Side-chain replacements in an antibody Fv against phosphoribosylglycinamide formyltransferase

The target is phosphoribosylglycinamide formyltransferase from Clostridium estertheticum.

Target sequence: MPIKEAVKIVMFKCDVSLTQLVHLLNEKYDCQDTIQNLEKKINKGTLKYREAEEIAEVLGYEIQWVKNRRLMC

Starting Fv, numbered sequentially along each chain: VH: EVQLVESGGGLVQPGGSLRLSCAASGFISDRAWMHWVRQAPGKGLEWVASIKPNRGSTSYADSVKGRFTISADTSKNTAYLQMNSLRAEDTAVYYCARDGGRGGGGPGYAFAMPYWGQGTLVTVSS VL: DIQMTQSPSSLSASVGDRVTITCRASQSVFFYLAWYQQKPGKAPKLLIYSASSLQSGVPSRFSGSRSGTDFTLTISSLQPEDFATYYCQQNFISPYTFGQGTKVEIK

This is the structural model for those sequences.
């Protein structure tokens, strides 16, 4: 699932607007992102991994690497 | 195990100053939020101040704003609470607390307070 | 500021009873709610974080739940060591306010 859809689904489930998400990130991580910049990164899929982890954490989620049972790694 | 030890409490006159210290020891793996929480005798818990690990931004309860200053020396894993213009209503046991750091534990874990010191008593009396 | 209102202020119960303590936030705090236990002369101990997540080392008889701005701490079968005062705290935005506490006494 692309990060854009994942973030939007989670925001919908949590009833959190983009404005509220930006305020949470600023409150919890001293982020200085604008609403427009965060929206652009989400829509274009240009979030850094750390940014995606922070979004997930403030929304009550964690990003997990799940082993593909068909692969030897 | 992480241990927090407060020090610097004591008896002080109204209008006086005290500086509390909170030294962390044990295995401290992450930079964490540090907090001061107080409890007046026979009363409930009152959040006083927090300092964030990243940019060091601070927040204060309205009751202490302008009089108290939280700071941290991350190289020593120590937080401080400078208390000025003390009043009788500041009499309390002062606890330091910290979160579990970033990562692990899911939402709010890093923002809850799993680690607490034993408390140090501050008495403001003539 | 977000006010946290606990009820009841105190209760008496017998060992084995199901105990329920509630906490209401004056505004939405989402899931940013923690529960602490405090025994006399001791520092608070984290029980529940994120409204419903059990802290490591806390007995499974403790559970937390959320319905909107109403939060509940439940002790399914009260034990003698659960005799304490319980506090909720919102950690959504500063000031990170505590509820006034609920004292649980054993009959």
């Amino acid at each position: 699932m692309p990060i854009k859809e994942a973030v939007k689904i989670v925001m919908f489930k949590c009833d959190v607007s983009l404005t509220q998400l930006v305020h949470l990130l600023n409150e919890k991580y001293d982020c200085q992102d604008t609403i427009q910049n965060l929206e652009k990164k989400i829509n274009k899929g240009t979030l850094k991994y750390r940014e995606a982890e922070e979004i997930a954490e403030v929304l009550g989620y964690e990003i997990q690497w799940v082993k593909n049972r068909r692969l030897m790694c | 195990e992480v241990q927090l030890v407060e020090s610097g409490g004591g008896l002080v006159q109204p209008g006086g100053s005290l500086r509390l210290s909170c030294a962390a020891s044990g295995f401290i793996s992450d930079r964490a939020w540090m907090h001061w929480v107080r409890q007046a005798p026979g009363k409930g818990l009152e959040w006083v101040a927090s300092i964030k690990p990243n940019r060091g931004s601070t927040s204060y309860a309205d009751s202490v704003k302008g009089r108290f200053t939280i700071s941290a020396d991350t190289s020593k894993n120590t937080a401080y609470l400078q208390m000025n213009s003390l009043r009788a209503e500041d009499t309390a046991v002062y606890y330091c607390a910290r979160d579990g750091g970033r990562g692990g534990g899911g939402p709010g874990y890093a923002f809850a307070m799993p680690y607490w010191g034993q408390g140090t008593l501050v008495t403001v009396s003539s | 500021d977000i006010q946290m209102t606990q009820s009841p202020s105190s209760l008496s119960a017998s060992v084995g009873d199901r105990v329920t303590i509630t906490c209401r936030a004056s505004q939405s705090v989402f899931f940013y709610l923690a529960w602490y236990q405090q025994k006399p002369g001791k520092a608070p101990k984290l029980l529940i974080y994120s409204a419903s997540s059990l802290q490591s080392g806390v007995p499974s008889r403790f559970s937390g739940s959320r319905s909107g701005t109403d939060f509940t701490l439940t002790i399914s079968s009260l034990q003698p060591e659960d005799f304490a005062t319980y506090y909720c705290q919102q950690n959504f935005i500063s000031p990170y306010t505590f509820g006034q506490g609920t004292k649980v006494e054993i009959k």

All structures and binding outcomes here are computed predictions, and none comes from an assay.

1. Given heavy W33E, the mutant is expected to bind about as well as the reference, meaning the best design so far, here the starting Fv. The CDR-H1 tryptophan rests against target K28, whereas glutamate finds no lasting partner. New hydrogen bonds, from heavy R55 to target D30 and light S94 to target E27, may offset the loss. The replacement is not kept.

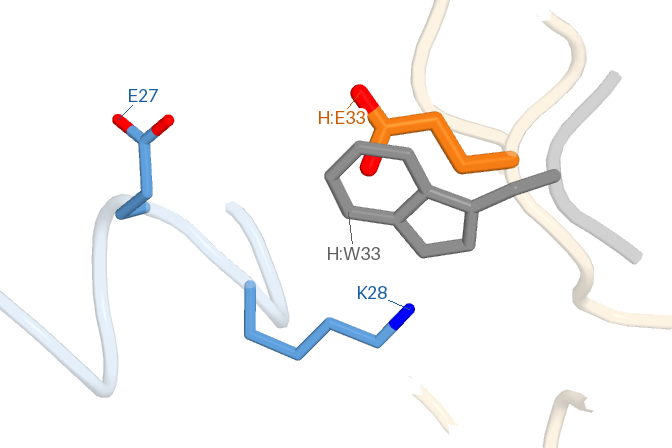
Heavy W33E beside target E27 and K28, with the old side chain gray, the new one orange and target residues blue. Dashes in these pictures mark polar contacts in a single prediction; some don't hold up in repeat predictions, and the text doesn't count them.

2. Light Y32H is predicted to underperform the reference. This CDR-L1 tyrosine lies against target L24, K28 and V58 and hydrogen-bonds to the V58 backbone. With histidine, the Fv cannot be placed reliably on the target. The smaller, more polar ring probably covers this largely nonpolar patch less well.

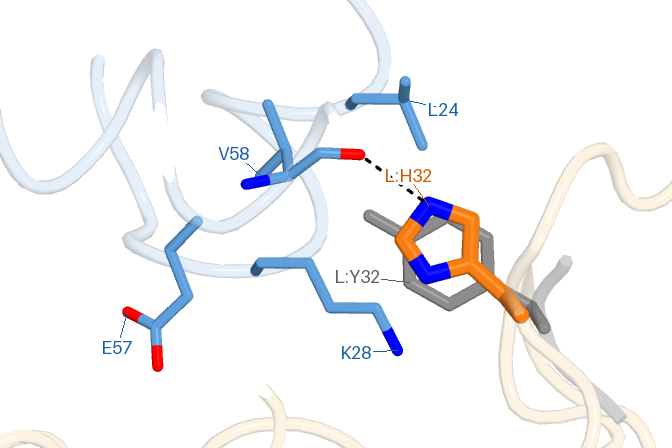
Light Y32H with target L24, K28, E57 and V58.

3. With heavy G103A, modelled binding suffers. The CDR-H3 glycine only grazes target E57, and the mutant yields no dependable complex, so contacts do not explain the result. The loop may need a backbone shape that glycine adopts more easily.

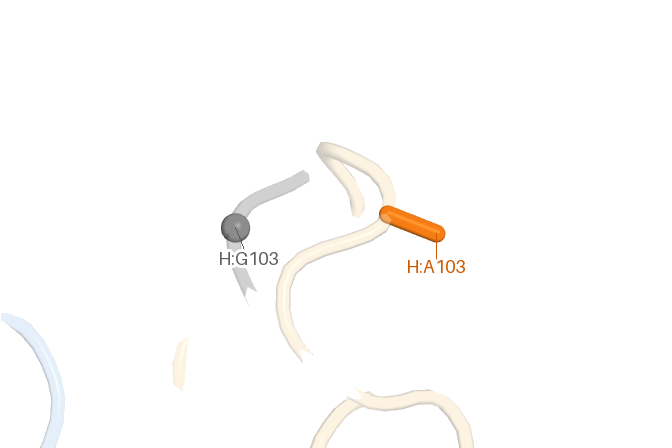
Heavy G103A laid onto the reference pose, with no target residue near enough to draw.

4. Heavy F111W is predicted to enhance affinity. The CDR-H3 phenylalanine touches target K28 and Y29; tryptophan keeps these neighbours and also reaches target E57 and V58. Its broader ring plausibly fills more of the space between these stretches of the target. This mutant becomes the reference.

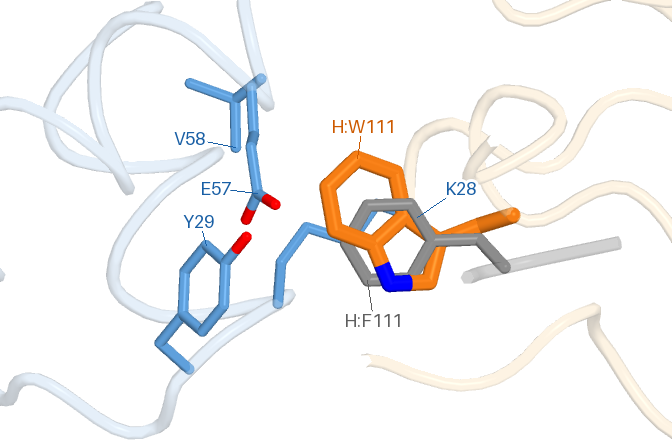
Heavy F111W with target K28, Y29, E57 and V58.

5. For heavy R55L, the computed binding outlook is likely negative. The CDR-H2 arginine lies along target D30 and hydrogen-bonds to its backbone. A leucine side chain cannot make that bond and may offer this polar loop little in exchange, although the mutant's placement is too uncertain to confirm it.

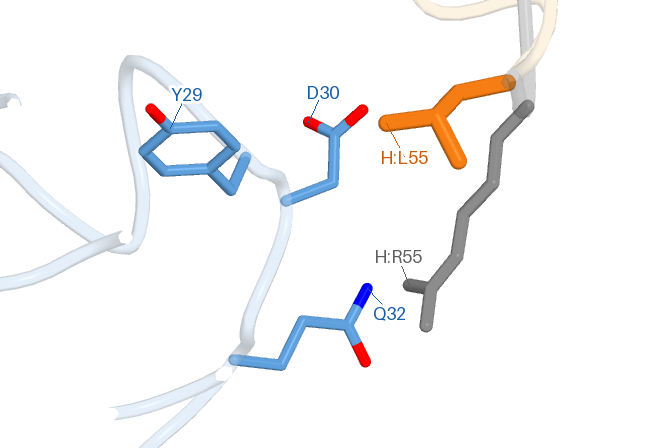
Heavy R55L laid onto the reference pose, with target Y29, D30 and Q32.

6. Given heavy S57N+W111D and light N91F+S94N, the mutant is expected to fall short of the reference. The Fv shifts on the target. Heavy D111 forms a salt bridge with target K28 but gives up the tryptophan's broad packing. Heavy N57 loses the serine's hydrogen bond to target D30, and light N94 loses the backbone bond to target E27, while light F91 retains the one to target K28. Losing the large ring is a plausible cause, but the replacements cannot be separated.

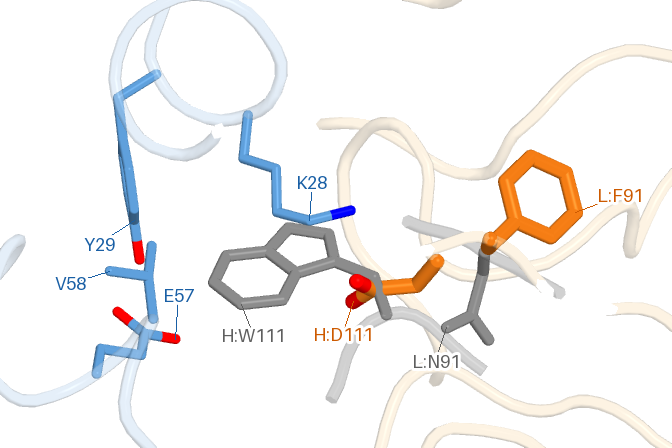
Heavy W111D and light N91F with target K28, Y29, E57 and V58.

7. Light Y32H, now in the presence of heavy W111, again underperforms the reference in the prediction. This time the complex can be interpreted: histidine keeps the hydrogen bond to the backbone of target V58 but loses the packing against target L24 and K28. The bond alone appears insufficient, which suggests that the tyrosine's ring surface matters.

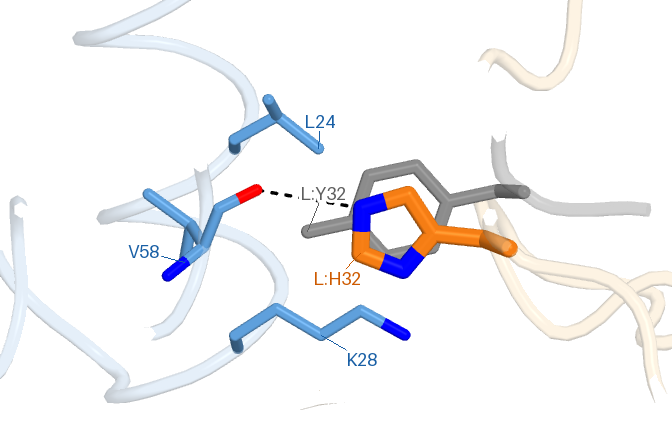
Light Y32H with target L24, K28 and V58.

8. With heavy R55F+P107R and light F30L+I93L, predicted binding improves. In CDR-H3, where proline had no stable partner, heavy R107 lies against target Y29 and R50 and forms a salt bridge with target E54. Heavy F55 stays against target D30 without the arginine's hydrogen bond. Light L30 extends its position's contact from target V16 to C14 and L59, a nonpolar patch suited to leucine. In CDR-L3, light L93 trades target E27 for Q20, H23 and L24. The Fv also repositions: heavy W33 moves from target K28 to E27, and heavy K52 loses a salt bridge to target D30. No single replacement can take the credit, and all four pass into the new reference.

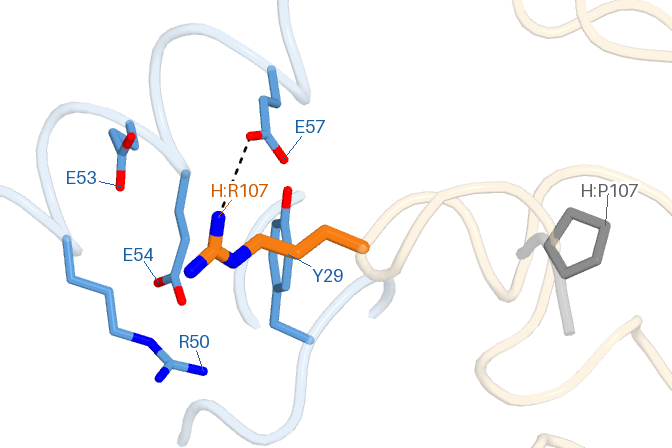
Heavy P107R, with the old binder laid onto the new pose, near target Y29, R50, E53, E54 and E57.

9. Light L30F+F31Y+Y32W+S94R is predicted to lower affinity sharply, and no credible complex emerges. In the reference, light L30, F31 and Y32 together cover a surface including target C14, V16, L24, V58 and L59, while light S94 only brushes target E27. Enlarging three adjacent CDR-L1 side chains may overcrowd that surface, though the arginine could also contribute.

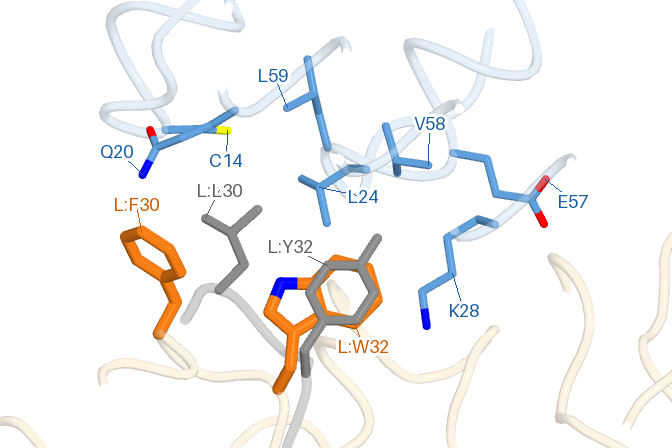
Light L30F+Y32W with target C14, Q20, L24, K28, E57, V58 and L59.

10. For heavy F55W+S57N+R107F and light Y32D, the computed outlook is strongly negative. The binding arrangement is unresolved, so we reason from the old contacts. Phenylalanine at heavy 107 cannot keep the salt bridge to target E54, and aspartate at light 32 puts a charge where a ring covered target L24 and V58. The CDR-H2 replacements, near target D30 and Q32, may share responsibility.

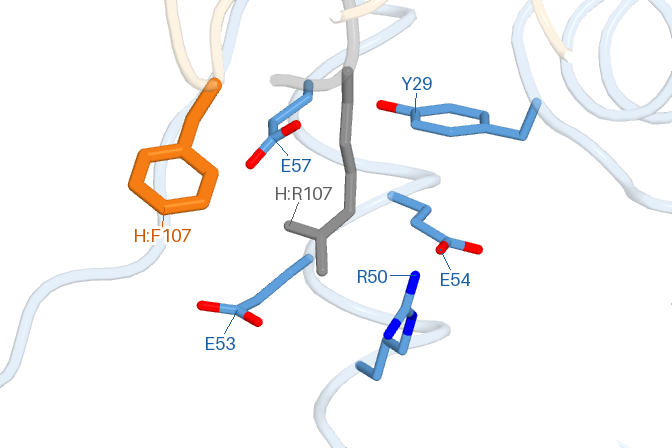
Heavy R107F laid onto the reference pose, with target Y29, R50, E53, E54 and E57.

11. Given heavy K52Y+S57V+R107E and light F92W, the mutant is expected to fall far short of the reference. Again there is no trustworthy placement. Glutamate at heavy 107 would face target E54 with a like charge. Tyrosine may not reproduce the hydrogen bonds from heavy K52 to the backbone of target N26 and Y29, and tryptophan may be too bulky where light F92 meets target L24. Heavy S57 has only a glancing contact with target Q32 to lose. None of these effects is isolated.

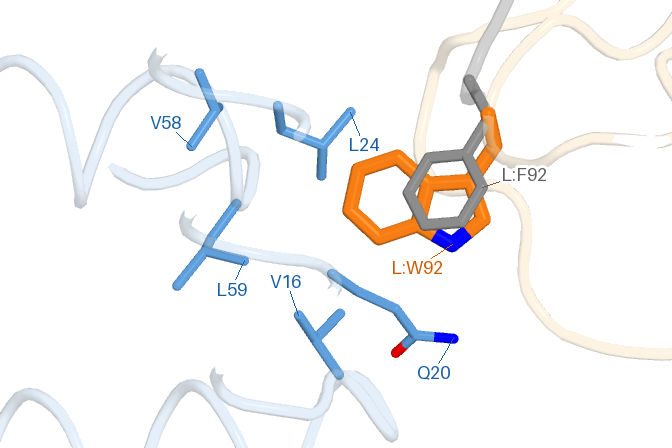
Light F92W with target V16, Q20, L24, V58 and L59.

12. Heavy W33L is predicted to outperform the reference. The tryptophan here sits against target E27 and hydrogen-bonds to its backbone, yet leucine makes no persistent target contact. The gains lie elsewhere: heavy K52 bonds to the backbone of target E27, heavy F55 reaches target C31, and the backbone of light F92 bonds to target K28. A smaller residue may let its neighbours settle closer. Glutamate here was neutral in an earlier background, so shrinking the side chain does not guarantee a gain. This mutant becomes the reference.

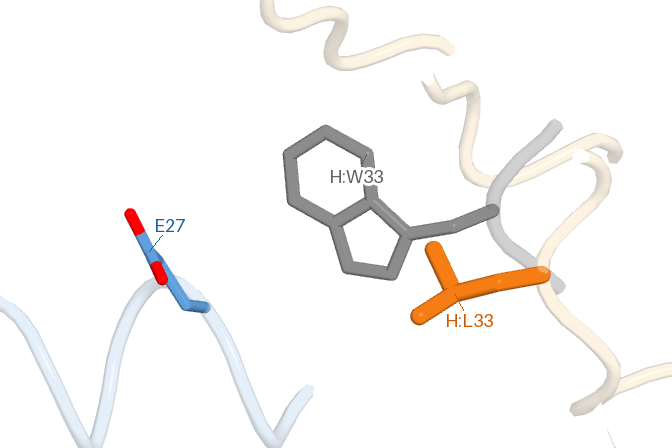
Heavy W33L with target E27.

13. With heavy R107N+Y109R+W111E and light N91W, modelled binding suffers. Heavy N107 loses the arginine's salt bridge, which in this reference goes to target E53. Heavy R109 lies against target K28 and Y29 but lacks the tyrosine's hydrogen bonds to target D30 and the K28 backbone. Heavy E111 gives up the packing against target K28 and E57. Light W91 adds packing against target K28, but this and gains elsewhere apparently do not make up for the combined losses.

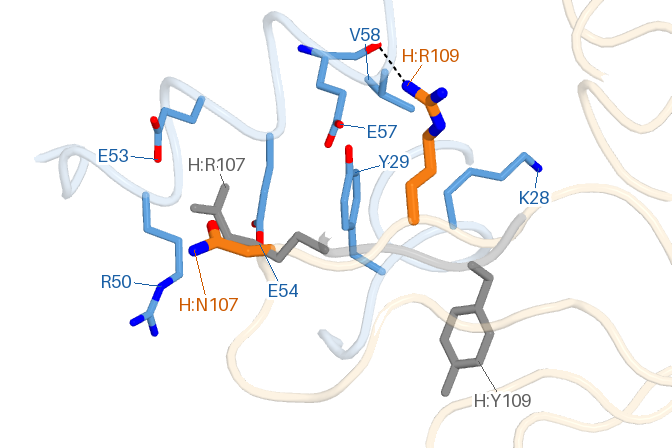
Heavy R107N+Y109R with target K28, Y29, R50, E53, E54, E57 and V58.

14. Light L30G is predicted to lower affinity greatly. Leucine covers target C14, V16 and L59, and glycine has no side chain to do so. The Fv shifts, and distant contacts go too: heavy R31 loses its salt bridge to target D30, and heavy F55 leaves target C31 and Q32. This lone replacement suggests that nonpolar bulk at light 30 helps orient the whole Fv.

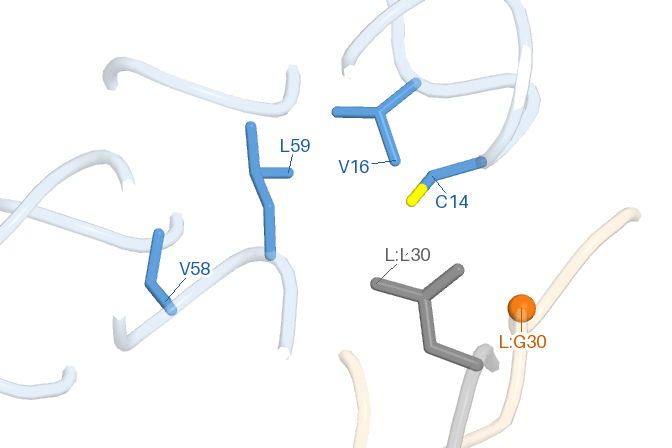
Light L30G with target C14, V16, V58 and L59.

15. For heavy F55L, the computed binding outlook is likely negative. Phenylalanine spans target D30, C31 and Q32, whereas leucine reaches only D30. Leucine has now trailed both arginine and phenylalanine here, perhaps because it offers neither the hydrogen bond of one nor the flat surface of the other.

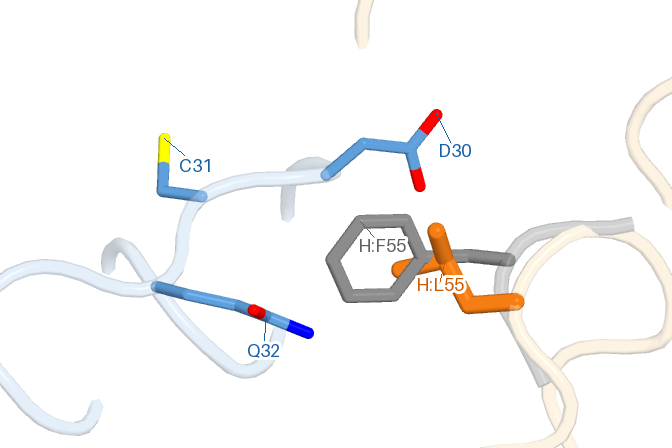
Heavy F55L with target D30, C31 and Q32.

The best design overall is mutant 12, carrying heavy W33L+R55F+P107R+F111W and light F30L+I93L. It is predicted to bind far better than the starting Fv, and its interface is modelled with confidence.

Final sequence: VH: EVQLVESGGGLVQPGGSLRLSCAASGFISDRALMHWVRQAPGKGLEWVASIKPNFGSTSYADSVKGRFTISADTSKNTAYLQMNSLRAEDTAVYYCARDGGRGGGGRGYAWAMPYWGQGTLVTVSS VL: DIQMTQSPSSLSASVGDRVTITCRASQSVLFYLAWYQQKPGKAPKLLIYSASSLQSGVPSRFSGSRSGTDFTLTISSLQPEDFATYYCQQNFLSPYTFGQGTKVEIK

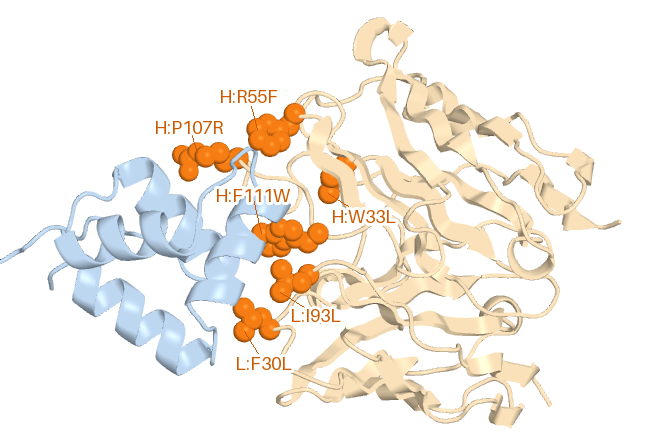
The whole final complex, with the target pale blue, the binder pale orange and side chains that differ from the start as orange spheres.

Against this target, the predictions favor a light chain that covers the nonpolar surface. That means leucine at light 30 against target C14, V16 and L59, and tyrosine at light 32, which both packs against target L24 and K28 and bonds to the V58 backbone. Light F31, F92 and L93 extend the cover, while light N91, S94 and Y96 supply hydrogen bonds around target E27 and K28.

In the heavy chain, they favor tryptophan at 111 beside target K28 and E57, phenylalanine at 55 across target D30 to Q32, and leucine over tryptophan at 33. The best design also sets heavy R107 by the acidic target pair E53 and E54, heavy K52 along the target backbone, and heavy R31 and Y109 against target D30, although none of these is tested alone.

The predictions disfavor glycine at light 30, histidine at light 32, leucine at heavy 55 and alanine at heavy 103. On the weaker evidence of combined replacements, they also argue against acidic residues at heavy 107 or 111, and against enlarging several CDR-L1 side chains at once.